Mutating a minibinder against an antitoxin domain protein

The target is an antitoxin Xre/MbcA/ParS toxin-binding domain-containing protein from Burkholderiaceae.

Target sequence: MPSIDHVGTHGLGAQEYDVELFDMLDPSEQRRLIKEGMAPEILERLARDVLCMSVLGLVKSLDLAPSTLQRRIKADKHDPNRRLSPAESDRVARVLIILKSAREFFGNRELAVEWMKRPLVQLNLDRPLDVLDTQPGYDRVKDILLRASEGVSA

Starting binder sequence: MSANEFFAELKAKRAIQLLEEYVARGGGGDNAPELLRKAARNMRQARHFFRQFLDELAREADDDSQ

A model of the two together, with the target as the first chain:
């Protein structure tokens, strides 16, 4: 039986690099993917098919430049500069990582997404999704989930 | 919305989803015991977060009385 080592098929979009694929990578592989840059279509895939929100809304939540993203998506697929920068990819990765933790905690993706989109008093009425553009925001959201998980493990 | 209130809501929703699946399968499917165990676990967790939320409300009422 073949392994999953060919997940980098020559497909037409970011579907082959969705949440499940990223979650299967170890941290060193995740870091390498972030440094190499993700395909720009991951933002369209994540917004429309996973988070059920507009692409512009996700781009704004992550404090990314919409004009730069549009240029990358329209660029020739052979252009080496088409991929997201490491900084842009890191913000996407933070969403993917938190989504995995929330899916594990709530039991399915739909409930995890619902949680990520709800303003919380503990975040000064920001949504978990809206604070992942920075490491301190990511750390705060991760801590909220970790503490909740520890509270129910006893 | 408080995080505890929302955790409680979502755990309750998960328990309901699992029970609906159990009922839809006629209660006798091969994974029926697993569905019921998961539903019960989520109900206990919802109760835990509800208690935490009620404790938050009690502390806020005491603070506001100053």

Every structure and binding effect described here is predicted by computation, not measured.

1. Do Glu9Leu, Leu10Met and Phe49Val together weaken the interaction between binder and target? Yes, the predicted interaction is far weaker. In the starting binder's first helix, Glu9 forms a salt bridge with target Arg118, and Leu10 rests against target Phe106, Glu114 and Trp115. In its second helix, Phe49 covers target Phe105, Ala148 and Val152. The variant cannot be placed reliably on the target. Losing a charge pair and reshaping hydrophobic contacts could both matter, but their effects cannot be separated.

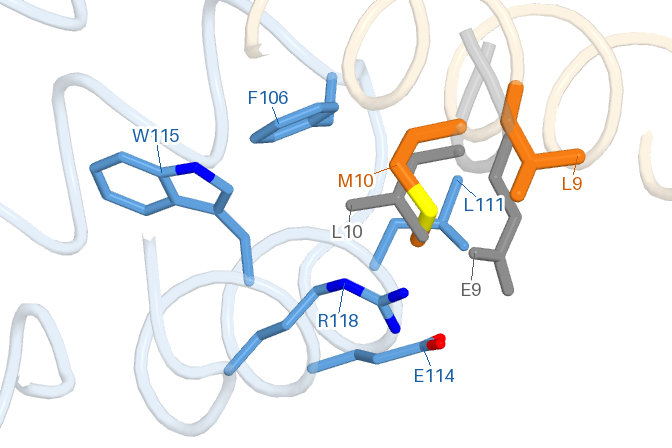
Leu10Met and Glu9Leu, with old side chains in gray, new ones in orange, and target residues including Phe106, Trp115 and Arg118 in blue. In every panel, a dashed line is a polar contact in that particular model; some don't hold up in repeat predictions, and the text doesn't count them.

2. Does Gln17Leu compromise binding relative to the running best, still the starting design? Yes, predicted binding suffers. Gln17, in the binder's first helix, hydrogen-bonds to target Asn108. A leucine side chain cannot make that bond, which may explain the result, although the variant's position on the target is uncertain.

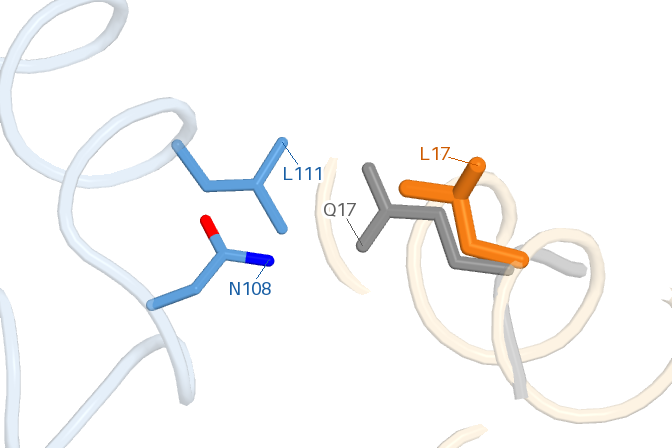
Gln17Leu, overlaid on the earlier design's pose, with target Asn108 and Leu111.

3. Would you expect Met1Lys, Arg14Asn and Gln45Val to destabilise the complex? Yes, it is likely destabilised severely. Beforehand, the binder's N-terminal Met1 makes a backbone hydrogen bond with target Val121, its Arg14 lies against target Leu111, and its Gln45 touches target Val152. No dependable arrangement emerges afterwards. The shorter side chains at 14 and 45 may fall short of their partners, but no single mutation can be blamed.

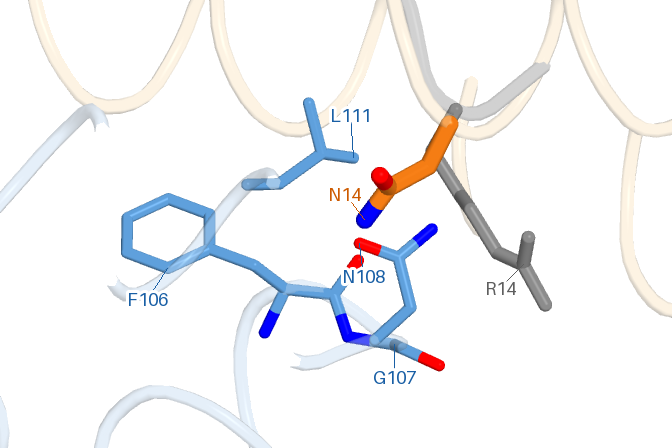
Arg14Asn, overlaid on the earlier design's pose, with target Phe106, Gly107, Asn108 and Leu111.

4. Is the Met1Trp variant predicted to improve on the running best? No, it is a long way backward, with no clear binding mode. Met1, in the binder's opening loop, bonds to target Val121 backbone to backbone. Tryptophan could in principle do the same, so perhaps its bulky rings keep the backbones from lining up.

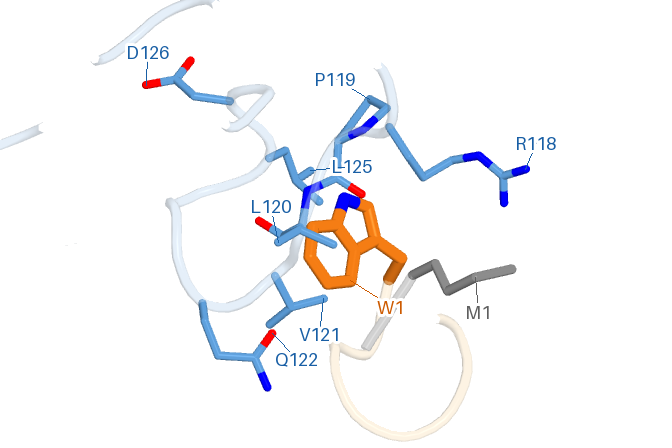
Met1Trp, overlaid on the earlier design's pose, beside target residues including Arg118, Pro119 and Val121.

5. Ala3Val would impair recognition of the target: true? True, predicted recognition is impaired. Ala3, early in the binder's first helix, nestles against target Gln122 and hydrogen-bonds to it through the binder's backbone. With valine, the docking becomes uncertain. Its branched side chain may crowd this spot, and it also suits a helix less well than alanine.

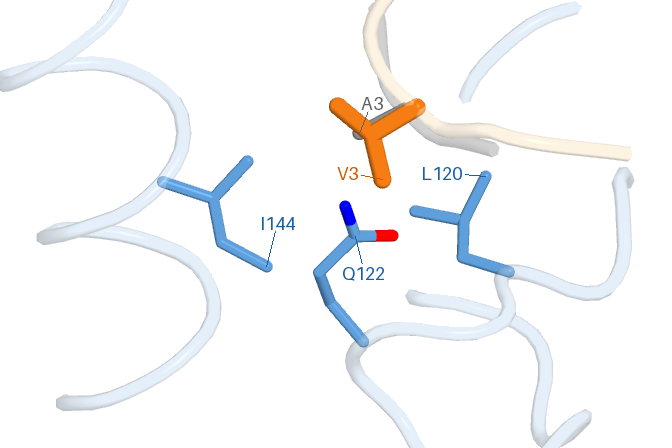
Ala3Val with target Leu120, Gln122 and Ile144.

6. Does Lys38Glu disrupt the binder's association with the target? No, association is predicted to improve, and this variant becomes the running best. Position 38 lies in the binder's second helix, and neither lysine nor glutamate keeps in touch with the target there, so contacts do not explain the gain. Reversing the charge might act through longer-range electrostatics or the binder's own fold.

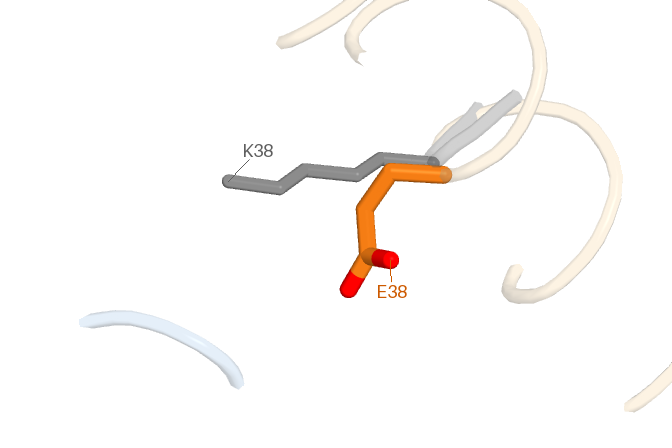
Lys38Glu, with no target residue near enough to be drawn.

7. Does Phe6Ser weaken the interaction? No, the modelled interaction tightens, and the mutation is carried forward. Phe6, in the binder's first helix, leans on target Glu114, Trp115 and Arg118, whereas serine hydrogen-bonds to Arg118. Binder Leu10 now reaches Arg118 too, and binder Arg14 bonds to the backbone of target Gly107. On the other hand, binder Gln17 loses its bond to target Asn108, and binder Lys13 nears the likewise positive Arg118. A small polar residue may let the helix settle better than the ring does.

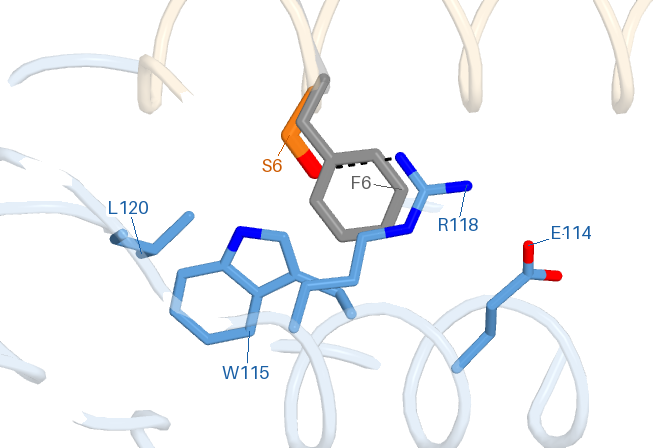
Phe6Ser with target Glu114, Trp115, Arg118 and Leu120.

8. Do Met1Val, Ser6Asp and Lys11Asn compromise binding relative to the running best? Yes, predicted binding is badly compromised. In the running best, binder Met1 touches target Arg118 and pairs with the backbone of Pro119 and Val121, while binder Ser6 bonds to Arg118. Binder Lys11 lies along target Phe105 and bonds to its backbone, a reach that asparagine may lack. With three mutations and no trustworthy placement of the variant, the cause stays open.

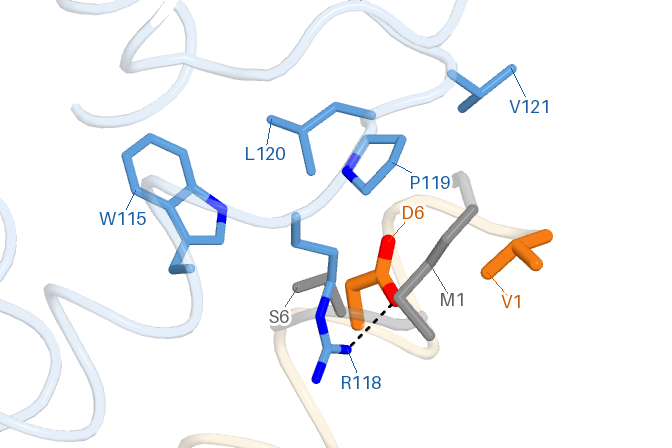
Met1Val and Ser6Asp with target Trp115, Arg118, Pro119, Leu120 and Val121.

9. Would you expect Leu10Asp to destabilise the complex? Yes, a large loss of stability is predicted, and the binder finds no convincing seat. Its Leu10 fits among target Phe106, Glu114, Trp115 and Arg118. Aspartate would bring a negative charge against aromatic rings and close to Glu114, probably replacing good hydrophobic packing with a costly burial of charge.

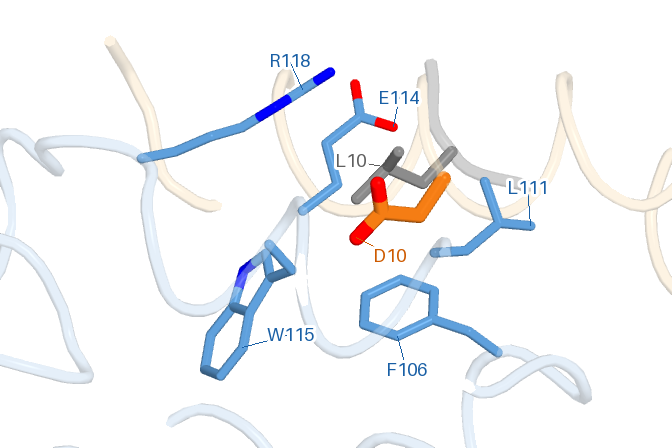
Leu10Asp, overlaid on the earlier design's pose, with target Phe106, Leu111, Glu114, Trp115 and Arg118.

10. Is Phe7Leu predicted to be an improvement on the running best? No, it is a setback. Phe7, in the binder's first helix, fills a hydrophobic pocket of target Phe105, Phe106, Trp115, Ile144, Leu145 and Ala148. Leucine keeps only Phe105, Phe106 and Ala148, and binder Met1 loses its backbone bond to target Pro119. Being hydrophobic seems insufficient here without the reach of the ring.

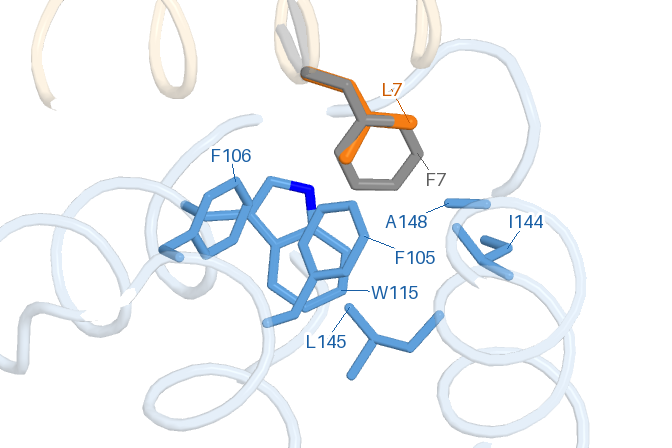
Phe7Leu with target Phe105, Phe106, Trp115, Ile144, Leu145 and Ala148.

11. Val23Arg, Arg25Gln and Arg51Glu would impair recognition: true? Not true; predicted recognition improves, and all three join the running best. Binder positions 23 and 25 in the first helix and 51 in the second make no lasting target contact before or after. Elsewhere, binder Gln17 regains its bond to target Asn108, while binder Arg14 stops touching that residue. The benefit is presumably indirect, perhaps from a more negative net charge, and cannot be assigned to one mutation.

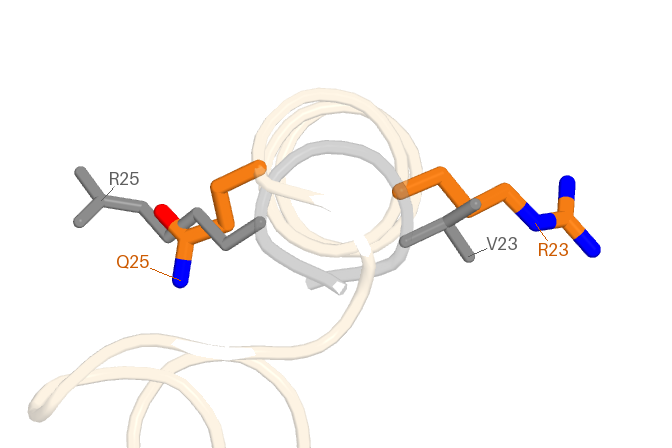
Val23Arg and Arg25Gln, with no target residue near enough to be drawn.

12. Does Ser65Asp disrupt association with the target? No, predicted association is essentially unaffected, and the mutation is not kept. At the far end of the binder's second helix, neither serine nor aspartate engages the target steadily. Extra negative charge apparently does not help everywhere.

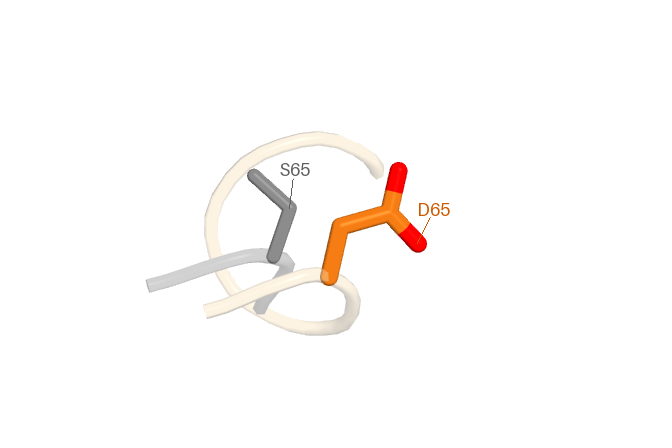
Ser65Asp, with no target residue close enough to show.

13. Does Phe49Ala weaken the interaction? Yes, the computed interaction weakens sharply. From the binder's second helix, Phe49 spans target Phe105, Ala148 and Val152, while alanine holds no persistent contact at all. Removing the ring probably leaves this hydrophobic patch poorly covered.

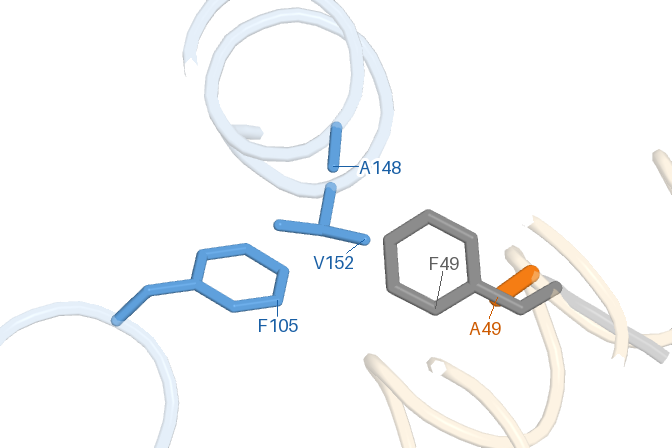
Phe49Ala with target Phe105, Ala148 and Val152.

14. Does Phe49Met compromise binding relative to the running best? Yes, predicted binding is far poorer. Methionine still touches target Phe105, Ala148 and Val152, and binder Phe7 gains contact with target Leu145, though binder His48 parts from Val152. These small shifts hardly explain so large a loss. A flat, rigid ring may fit the patch in a way that a flexible chain cannot.

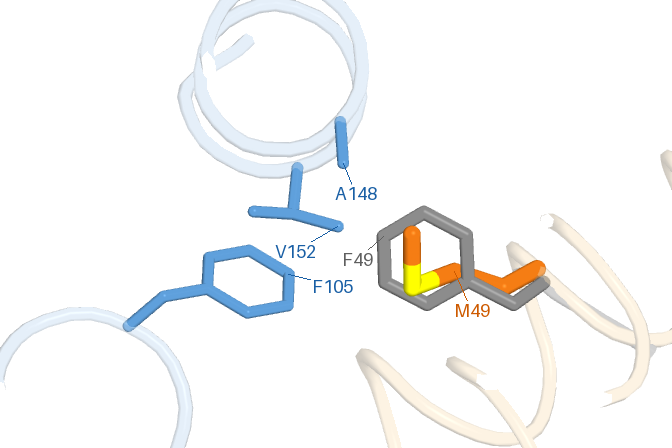
Phe49Met with target Phe105, Ala148 and Val152.

15. Would you expect Met1Leu, Ala3Glu and Gln66Asp to destabilise the complex? Yes, it is likely destabilised. Binder Leu1 keeps the backbone bond to target Val121 but loses the one to Pro119, and rests on Pro119 instead of Arg118. Binder Glu3 retains the contacts with target Gln122 and adds a salt bridge to target Arg147. The binder's last residue, 66, has no regular partner either way. A new salt bridge thus does not guarantee a better design, though the source of the loss is unresolved.

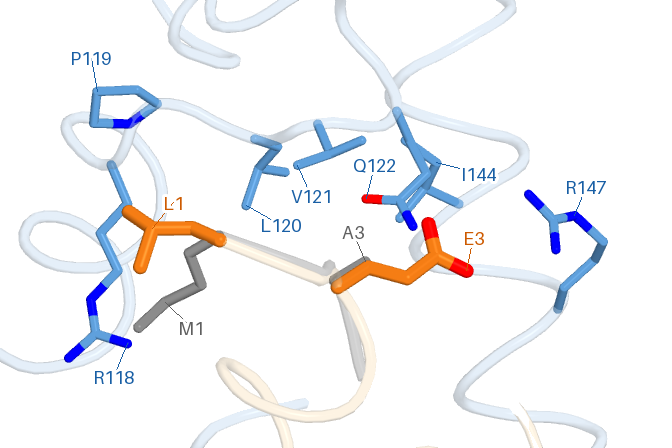
Met1Leu and Ala3Glu with target residues including Arg118, Pro119, Val121, Gln122 and Arg147.

16. Is the variant with Ala3Phe, Glu9Trp and Lys13Gly predicted to improve on the running best? No, it falls far behind and has no well-defined position on the target. The mutations put a large ring where binder Ala3 meets target Gln122, and remove the charges that pair binder Glu9 with target Arg118 and binder Lys13 with target Glu114. Glycine also lacks a side chain to lay against target Leu111 and may loosen the helix. Any of these could contribute.

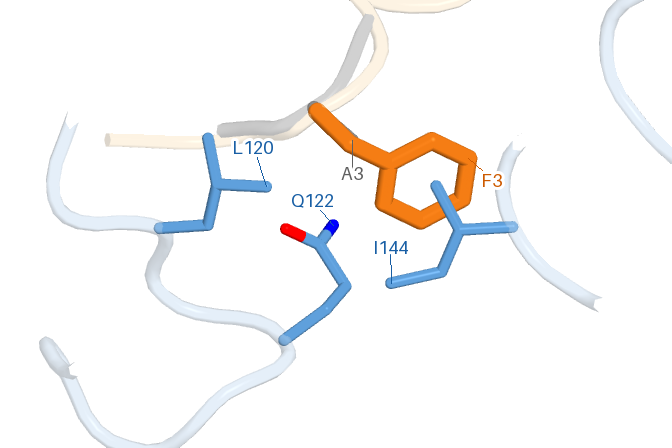
Ala3Phe, overlaid on the earlier design's pose, with target Leu120, Gln122 and Ile144.

17. Gln45Phe would impair recognition of the target: true? True, predicted recognition is greatly impaired. At this position in the binder's second helix, both glutamine and phenylalanine touch target Val152, so the contacts leave the loss unexplained. A hydrophobic neighbour on the target is evidently not reason enough for an aromatic side chain.

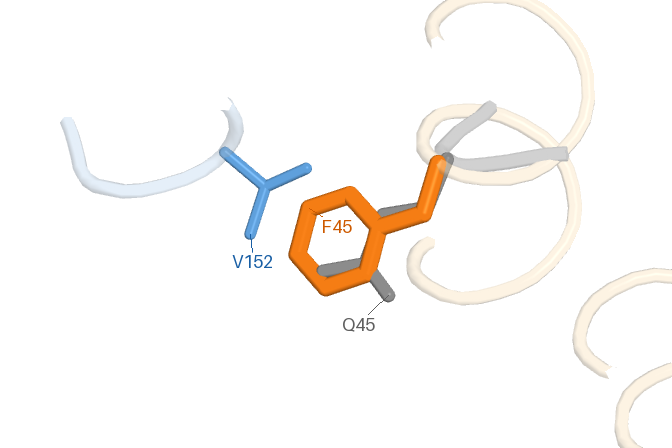
Gln45Phe with target Val152.

18. Does His48Tyr disrupt association? No, modelled association is about the same, and the running best keeps histidine. His48, in the binder's second helix, sits against target Val152, and tyrosine extends that contact to target Gly151. Either ring seems adequate, with no evident reward for the extra reach.

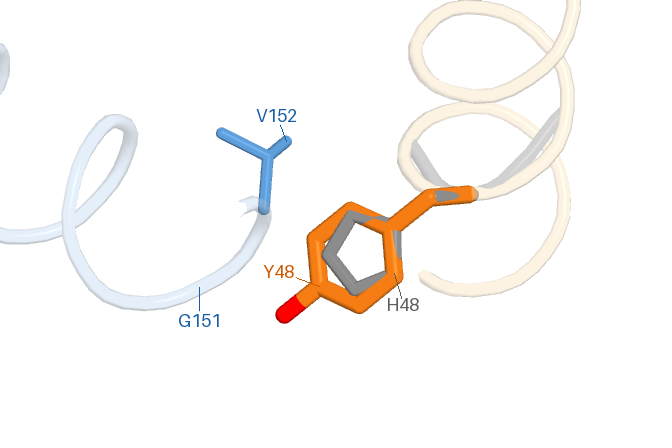
His48Tyr with target Gly151 and Val152.

19. Do Leu10Ala, Arg41Ser and Ala61Asp weaken the interaction? Yes, it is predicted to be much weaker. Where binder Leu10 meets target Phe106, Glu114, Trp115 and Arg118, alanine reaches only Phe106. Binder Gln17 also loses its bond to target Asn108, which binder Arg14 now touches. Positions 41 and 61 in the second helix have no stable target contact in either form, making Leu10Ala the likeliest cause, though it is not tested alone.

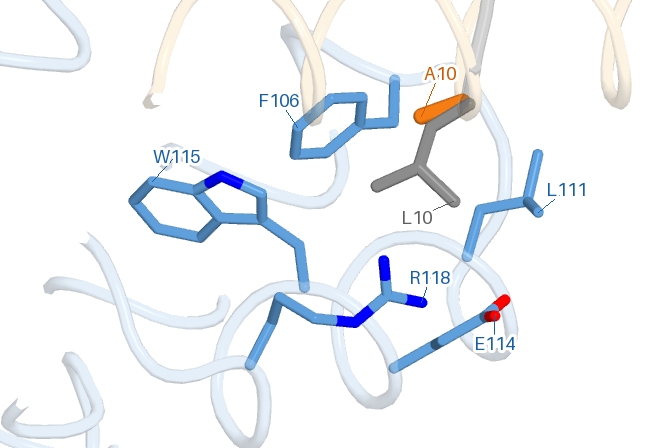
Leu10Ala with target Phe106, Leu111, Glu114, Trp115 and Arg118.

The best design overall comes from step 11 and carries Phe6Ser, Val23Arg, Arg25Gln, Lys38Glu and Arg51Glu. It is predicted to bind far better than the starting design, and its interface is modelled with confidence.

Final binder sequence: MSANESFAELKAKRAIQLLEEYRAQGGGGDNAPELLREAARNMRQARHFFEQFLDELAREADDDSQ

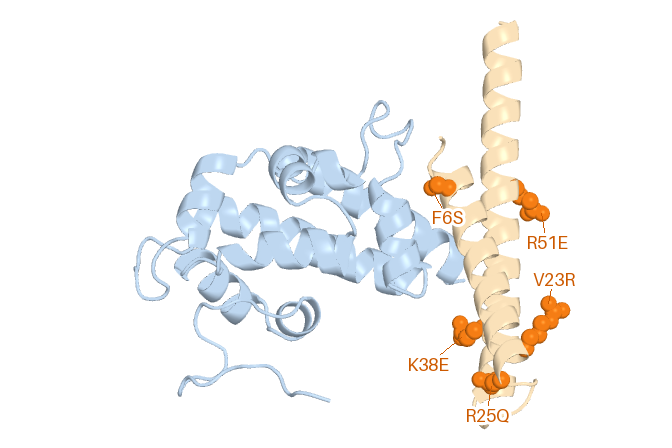
The whole final complex, with the target in pale blue, the binder in pale orange and side chains that differ from the start as orange spheres.

The predictions favor a binder whose Phe7, Leu10 and Phe49 cover the hydrophobic surface formed by target Phe105, Phe106, Trp115, Ile144, Ala148 and Val152. Phenylalanine does better than the non-aromatic replacements tried at 7 and 49, and every variant that gives up leucine at 10 fares far worse. At binder position 6, by contrast, small polar serine is preferred to phenylalanine.

Around that core, the favored binder keeps Met1 and a small Ala3 against the target loop from Arg118 to Gln122. Its Glu9 and Lys13 pair with target Arg118 and Glu114, and its long Lys11 and Arg14 lie on target Phe105 and Leu111, although these four are only ever mutated alongside others. Binder position 17 does better with a hydrogen-bonding partner for target Asn108, position 45 prefers glutamine to phenylalanine, and position 48 accepts histidine or tyrosine.

The predictions argue against shrinking the core side chains, putting a charge at 10, or adding bulk at 1, 3 and 45. They also reward some changes of charge away from the interface, such as Lys38Glu, made while the hydrophobic core stays intact.